The target is ribonuclease P protein subunit p14 from Endopterygota, part of the enzyme that processes precursor tRNA; the sequence used may represent a single domain. The site spans several helices, adjoining strands and nearby loops, and the binder is a 65-residue miniprotein that meets it with two helices.

Target sequence: MTNYYYIDISLVFPYSSDLEITPVYFKKSVMDAGYQLFGQTFTSVDVDLLKYNEKEKRAVLRVPQSHYVKLRSSLSFVHTYADEKCYFRVHKASPLLLSLQGDSRSCGF

Starting binder sequence: MSAAEKRKKAFEIVEYYDKELEKIMERLEEEAKKGMSEEEFDEQWEKETDALFAKPIADIRAVLN

All structures and outcomes described here are computed predictions, untested by experiment.

## Trial 1: R61L

Binder Arg61, in helix 2, rests against target Phe77. In the computational screen, R61L is predicted to weaken binding, and the starting design remains the current lead. The variant cannot be placed reliably on the target, so contacts do not explain the loss.

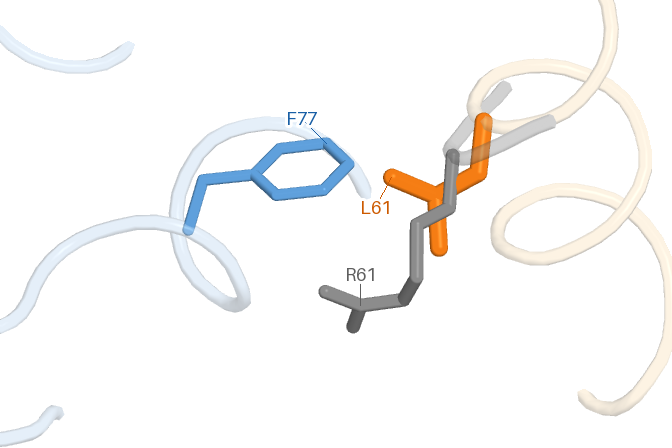
R61L beside target Phe77, with the old side chain in gray, the new one in orange and target residues in blue. The close-ups each come from a single predicted structure, whose polar contacts are dashed; only those that persist from model to model count as bonds in the text.

## Trial 2: D42L

Binder Asp42, in helix 2, forms a salt bridge with target Lys92 and hydrogen bonds with Ser94 and Ser99. Where D42L is made, predicted affinity climbs, and the variant becomes the current lead. Leu42 lies against target Pro95 and Leu96. The benefit may come less from this packing than from removing a carboxylate that is costly to desolvate beside a nonpolar loop.

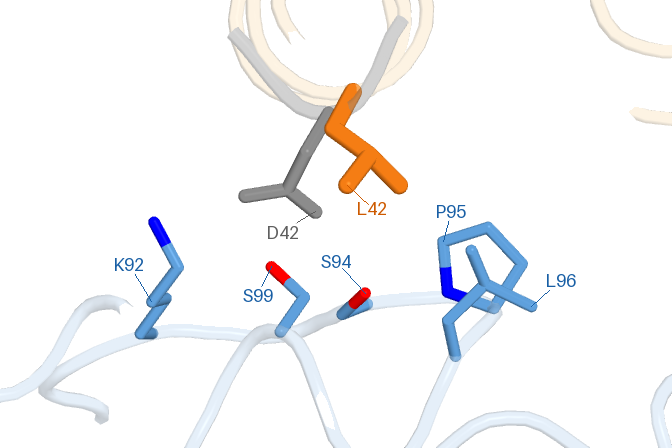
D42L with target Lys92, Ser94, Pro95, Leu96 and Ser99.

## Trial 3: F53M

Binder Phe53, in helix 2, contacts target Tyr68, Val69 and Arg72. F53M merits attention because it greatly improves predicted binding, and it joins D42L in the current lead. Met53 keeps the same partners, while binder Arg7 gains a hydrogen bond to the target's Gln36 backbone and binder Ile57 reaches target Ser73. A flexible nonpolar chain may let both helices settle better than a rigid ring allows.

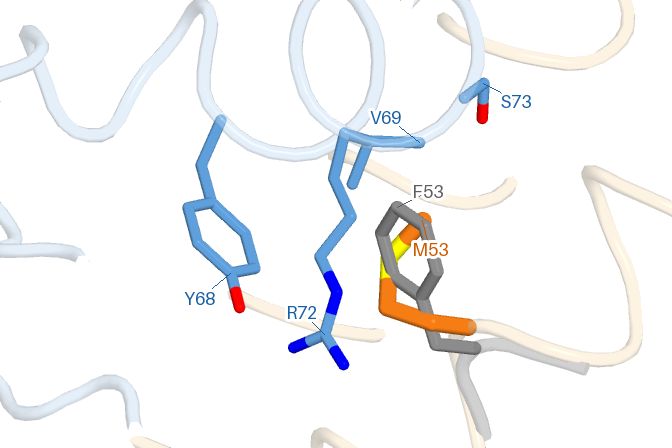
F53M with target Tyr68, Val69, Arg72 and Ser73.

## Trial 4: L21R

Binder Leu21, in helix 1, sits against target Tyr5 and Tyr68. The L21R form is predicted to perform far worse than the current lead and is discarded. The binder adopts a different pose, with Arg21 contacting target Tyr87 and hydrogen bonding to the backbone of Ser76 and Phe88. The original aromatic patch probably accommodates a buried charge poorly.

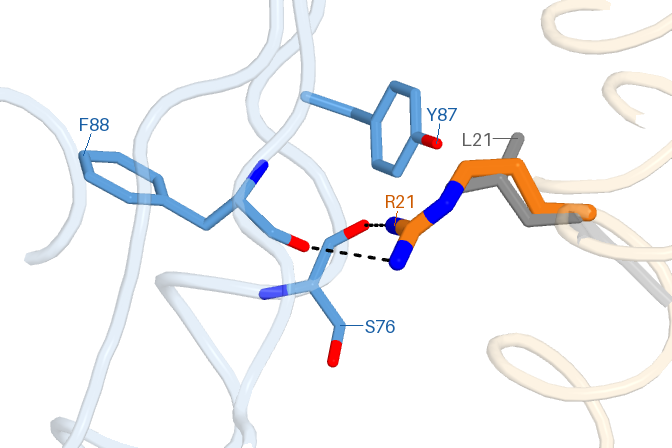
L21R with target Ser76, Tyr87 and Phe88, the old binder superimposed on the new pose.

## Trial 5: L21F

The same binder leucine, next to target Tyr5 and Tyr68, now becomes phenylalanine. L21F can be called neutral for predicted binding, and Leu21 stays. Phe21 touches target Tyr68 and Val69; binder Met53 gains target Ser73, while binder Met25 loses target Pro95. A larger hydrophobic residue appears to be tolerated, merely redistributing the packing.

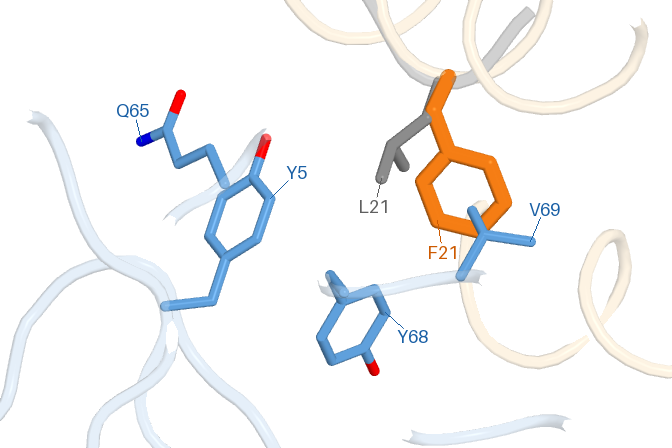
L21F with target Tyr5, Gln65, Tyr68 and Val69.

## Trial 6: K8R

Binder Lys8, in helix 1, has no persistent contact with the target. The screen predicts that K8R leaves binding essentially unchanged, and it is not adopted. Arg8 also finds no stable partner, consistent with a charge-preserving substitution outside the interface.

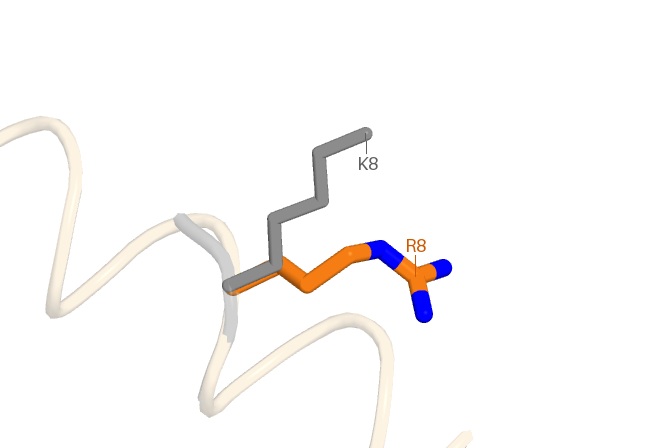
K8R, with no target residue near enough to draw.

## Trial 7: E15D

Binder Glu15, in helix 1, likewise makes no lasting target contact. With E15D, modelled affinity is preserved, and the current lead stands. Asp15 remains unengaged, so shortening this acid presumably costs the interface nothing.

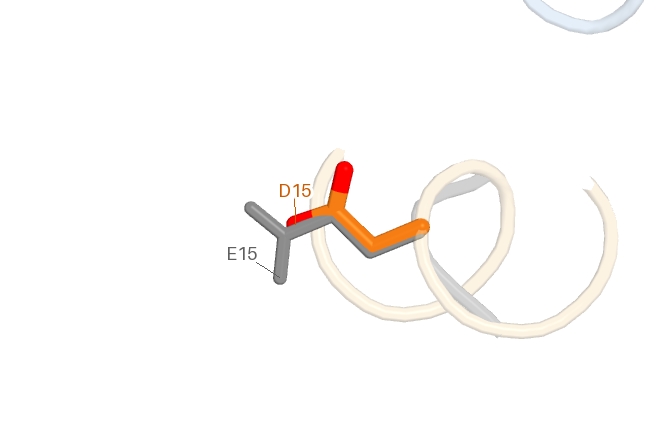
E15D, with no target residue within drawing range.

## Trial 8: W45F

Binder Trp45, in helix 2, covers target Tyr5, Ala93, Ser94 and Pro95. W45F is of interest because it scarcely moves predicted binding; it is not carried forward. Phe45 covers the same residues, although binder Glu46 now touches target Lys92 without their former salt bridge. The smaller aromatic ring seems sufficient for this surface.

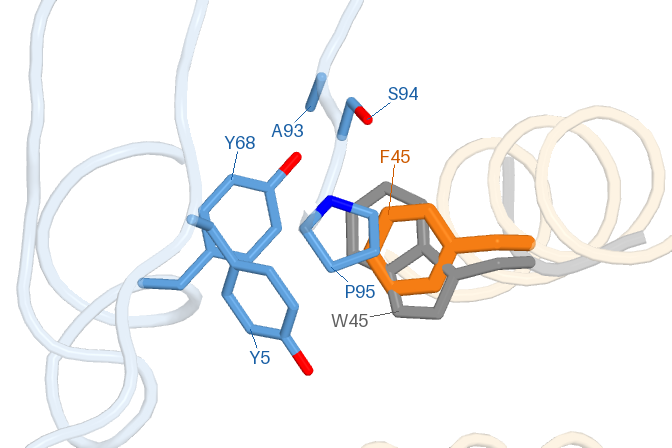
W45F with target Tyr5, Tyr68, Ala93, Ser94 and Pro95.

## Trial 9: E38M

Binder Glu38, in helix 2, leans on target Leu96. The E38M form is predicted to perform on a par with the current lead, which is kept. Met38 holds no regular target contact despite being more hydrophobic, suggesting that this position contributes little.

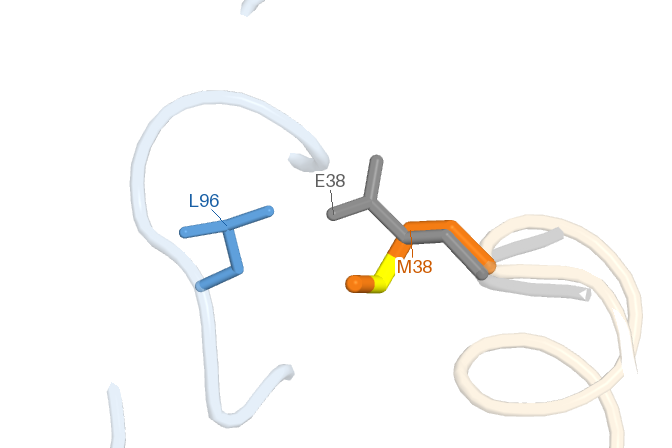
E38M with target Leu96.

## Trial 10: A10Y

Binder Ala10, in helix 1, abuts target Phe38. A10Y rates as neutral for computed binding and is set aside. Tyr10 contacts target Leu37 as well as Phe38. Binder Met53 and Ile57 gain target Ser73 and Phe77, respectively, but binder Leu64 loses target Leu37, so the changes may offset one another.

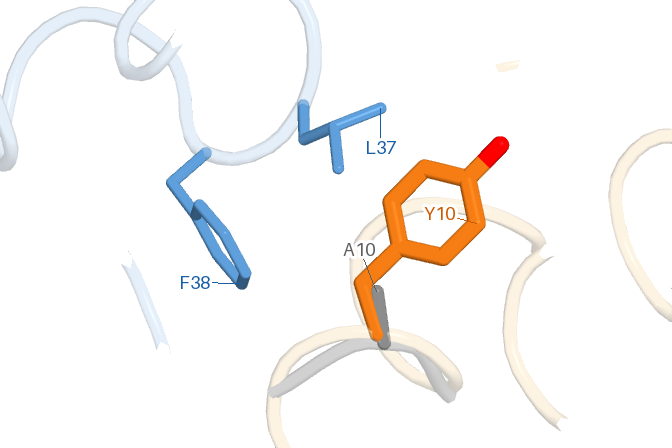
A10Y with target Leu37 and Phe38.

## Trial 11: V14L

Binder Val14, in helix 1, lies among target Phe38, Val69 and Lys70. In the screen, V14L is predicted to weaken binding sharply and is rejected. Leu14 keeps Phe38 and Lys70 but loses Val69. Binder Arg7 loses its hydrogen bonds to the target backbone and binder Ala10 leaves target Phe38, although binder Asp18 gains a salt bridge with target Lys70. The longer side chain plausibly wedges this end of helix 1 away from the surface.

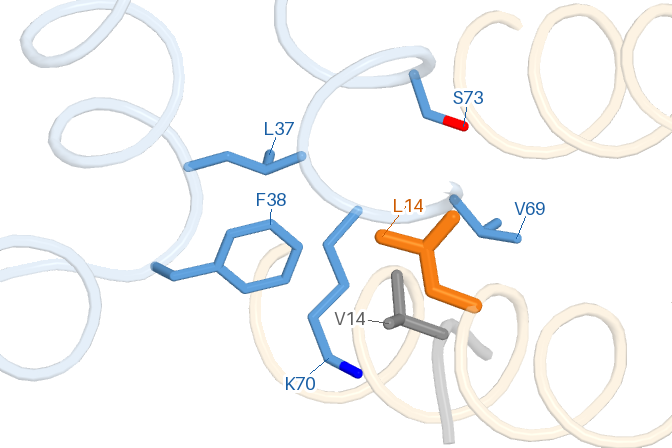
V14L with target Leu37, Phe38, Val69, Lys70 and Ser73.

## Trial 12: E46D

Binder Glu46, in helix 2, makes a salt bridge with target Lys92. Where E46D is made, predicted affinity holds, and Glu46 is retained. Asp46 touches Lys92 without the bridge and hydrogen bonds to the target's Ala93 backbone, while binder Met53 gains target Ser73. The ion pair appears to be replaceable.

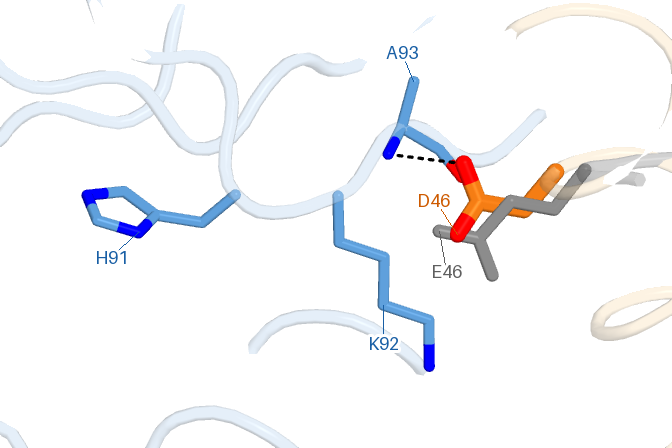
E46D with target His91, Lys92 and Ala93.

## Trial 13: R7F

Binder Arg7, in helix 1, hydrogen bonds to the backbone of target Gln36 and Leu37 and lies along Phe38 and Gly39. R7F deserves note because it severely impairs predicted binding; the current lead is unchanged. Phe7 keeps only the Phe38 contact, and the salt bridge from binder Glu46 to target Lys92 gives way to simple packing. The likely main cause is that a phenyl ring cannot replace arginine as a hydrogen-bond donor to backbone carbonyls.

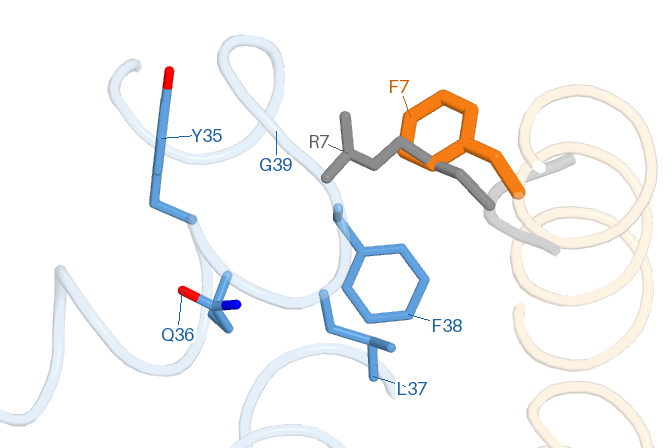
R7F with target Tyr35, Gln36, Leu37, Phe38 and Gly39.

## Trial 14: D50V

Binder Asp50, in helix 2, forms a salt bridge with target Arg72. The D50V form is predicted to bind far worse than the current lead and is dropped. No dependable binding geometry emerges. Leaving Arg72 without its countercharge may be responsible, but valine's low helix propensity could also contribute.

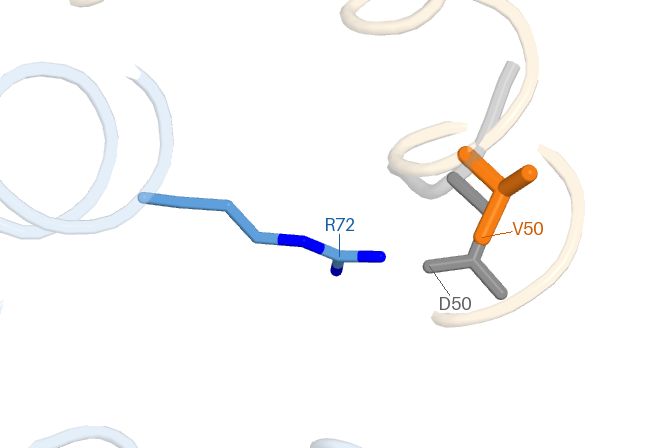
D50V with target Arg72, the variant superimposed on the earlier design's pose.

## Trial 15: E29Q

Binder Glu29, in helix 1, only grazes target Met1. E29Q counts as neutral for predicted binding and is not taken up. Gln29 has no consistent target partner, so the charge at this peripheral position probably matters little.

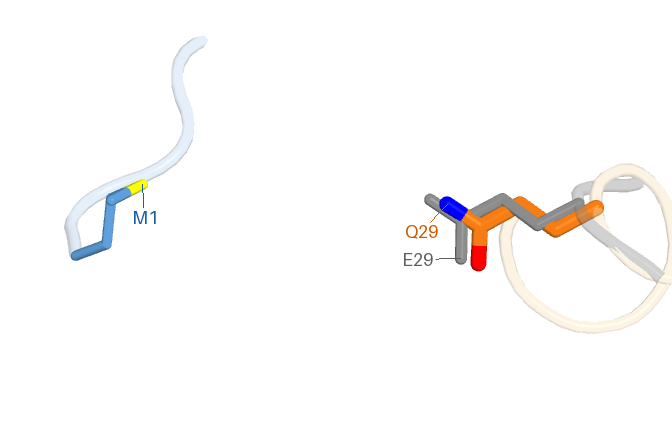
E29Q with target Met1.

## Trial 16: L42A

Binder Leu42, introduced in trial 2, contacts target Pro95 and Leu96. The screen predicts about the same binding for L42A, and leucine stays. Ala42 merely brushes target Ser94, Pro95, Leu96 and Ser99. Binder Phe41, Trp45 and Glu46 gain packing against target Pro95, Tyr68 and Lys92, respectively, while binder Met25 loses target Tyr5 and Pro95. Neighbors may be compensating, but the result suggests that D42L helps mainly by removing aspartate.

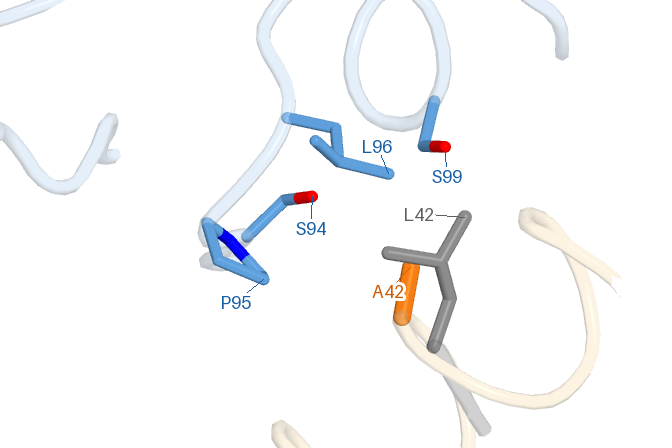
L42A with target Ser94, Pro95, Leu96 and Ser99.

## Trial 17: D18E

Binder Asp18, in helix 1, makes only glancing contact with target Ser66 and Val69. With D18E, computed affinity is maintained, and the substitution is not kept. Glu18 lies against target Ser66, His67 and Val69 and hydrogen bonds to the backbone of Tyr68, Val69 and Lys70. Binder Tyr17 gains target Val69, but binder Arg7 loses its bond to target Gln36. That loss, with the cost of desolvating the glutamate, may cancel the gains.

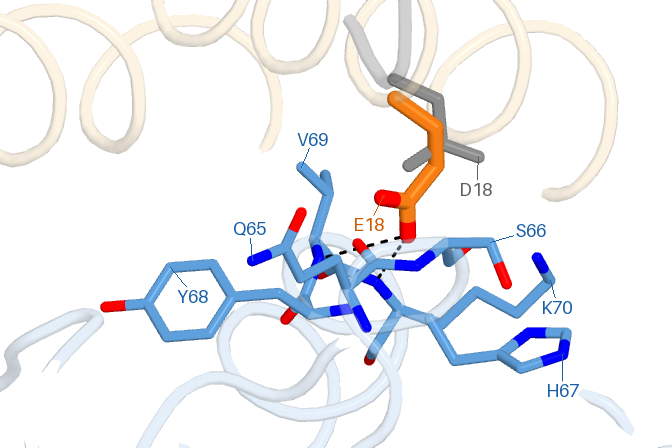
D18E with target Gln65, Ser66, His67, Tyr68, Val69 and Lys70.

## Best design and target preferences

The best design is D42L/F53M, which is predicted to bind far better than the starting design and has a confidently modelled interface.

Final binder sequence: MSAAEKRKKAFEIVEYYDKELEKIMERLEEEAKKGMSEEEFLEQWEKETDALMAKPIADIRAVLN

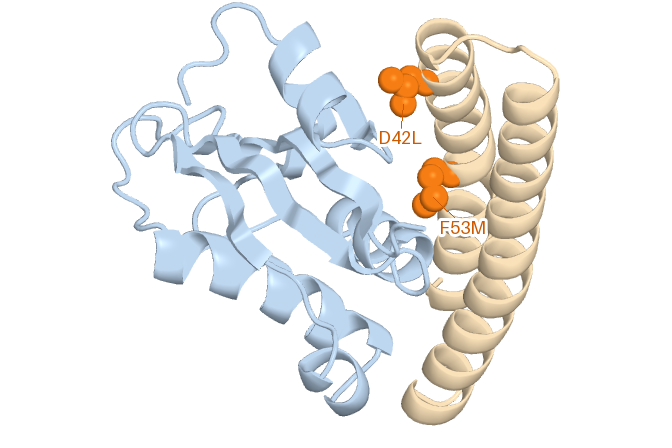
The final complex, with the target in pale blue, the binder in pale orange and the D42L/F53M side chains as orange spheres.

The predictions favor a fitted nonpolar face over added bulk. On the binder, methionine is preferred to phenylalanine at position 53, against target Tyr68, Val69 and Arg72, and valine to leucine at position 14, beside target Phe38. Binder position 21 accepts leucine or phenylalanine, position 45 tryptophan or phenylalanine, and position 42 leucine or alanine. Binder Ile57, Ile60 and Leu64 extend this face toward target Leu37 and Phe77, although no trial varies them.

Among polar binder residues, the predictions favor keeping Arg7 to bond with the target backbone at Gln36 and Leu37, Asp50 opposite target Arg72, and Arg61 against target Phe77. Salt bridges to target Lys92 appear dispensable, and the substitutions tried at binder positions 8, 10, 15, 18, 29, 38 and 46 bring no clear benefit, even when they add contacts. The predictions argue against arginine at binder position 21, aspartate at 42, extra length at 14, and the hydrophobic replacements tried for Arg7, Asp50 and Arg61.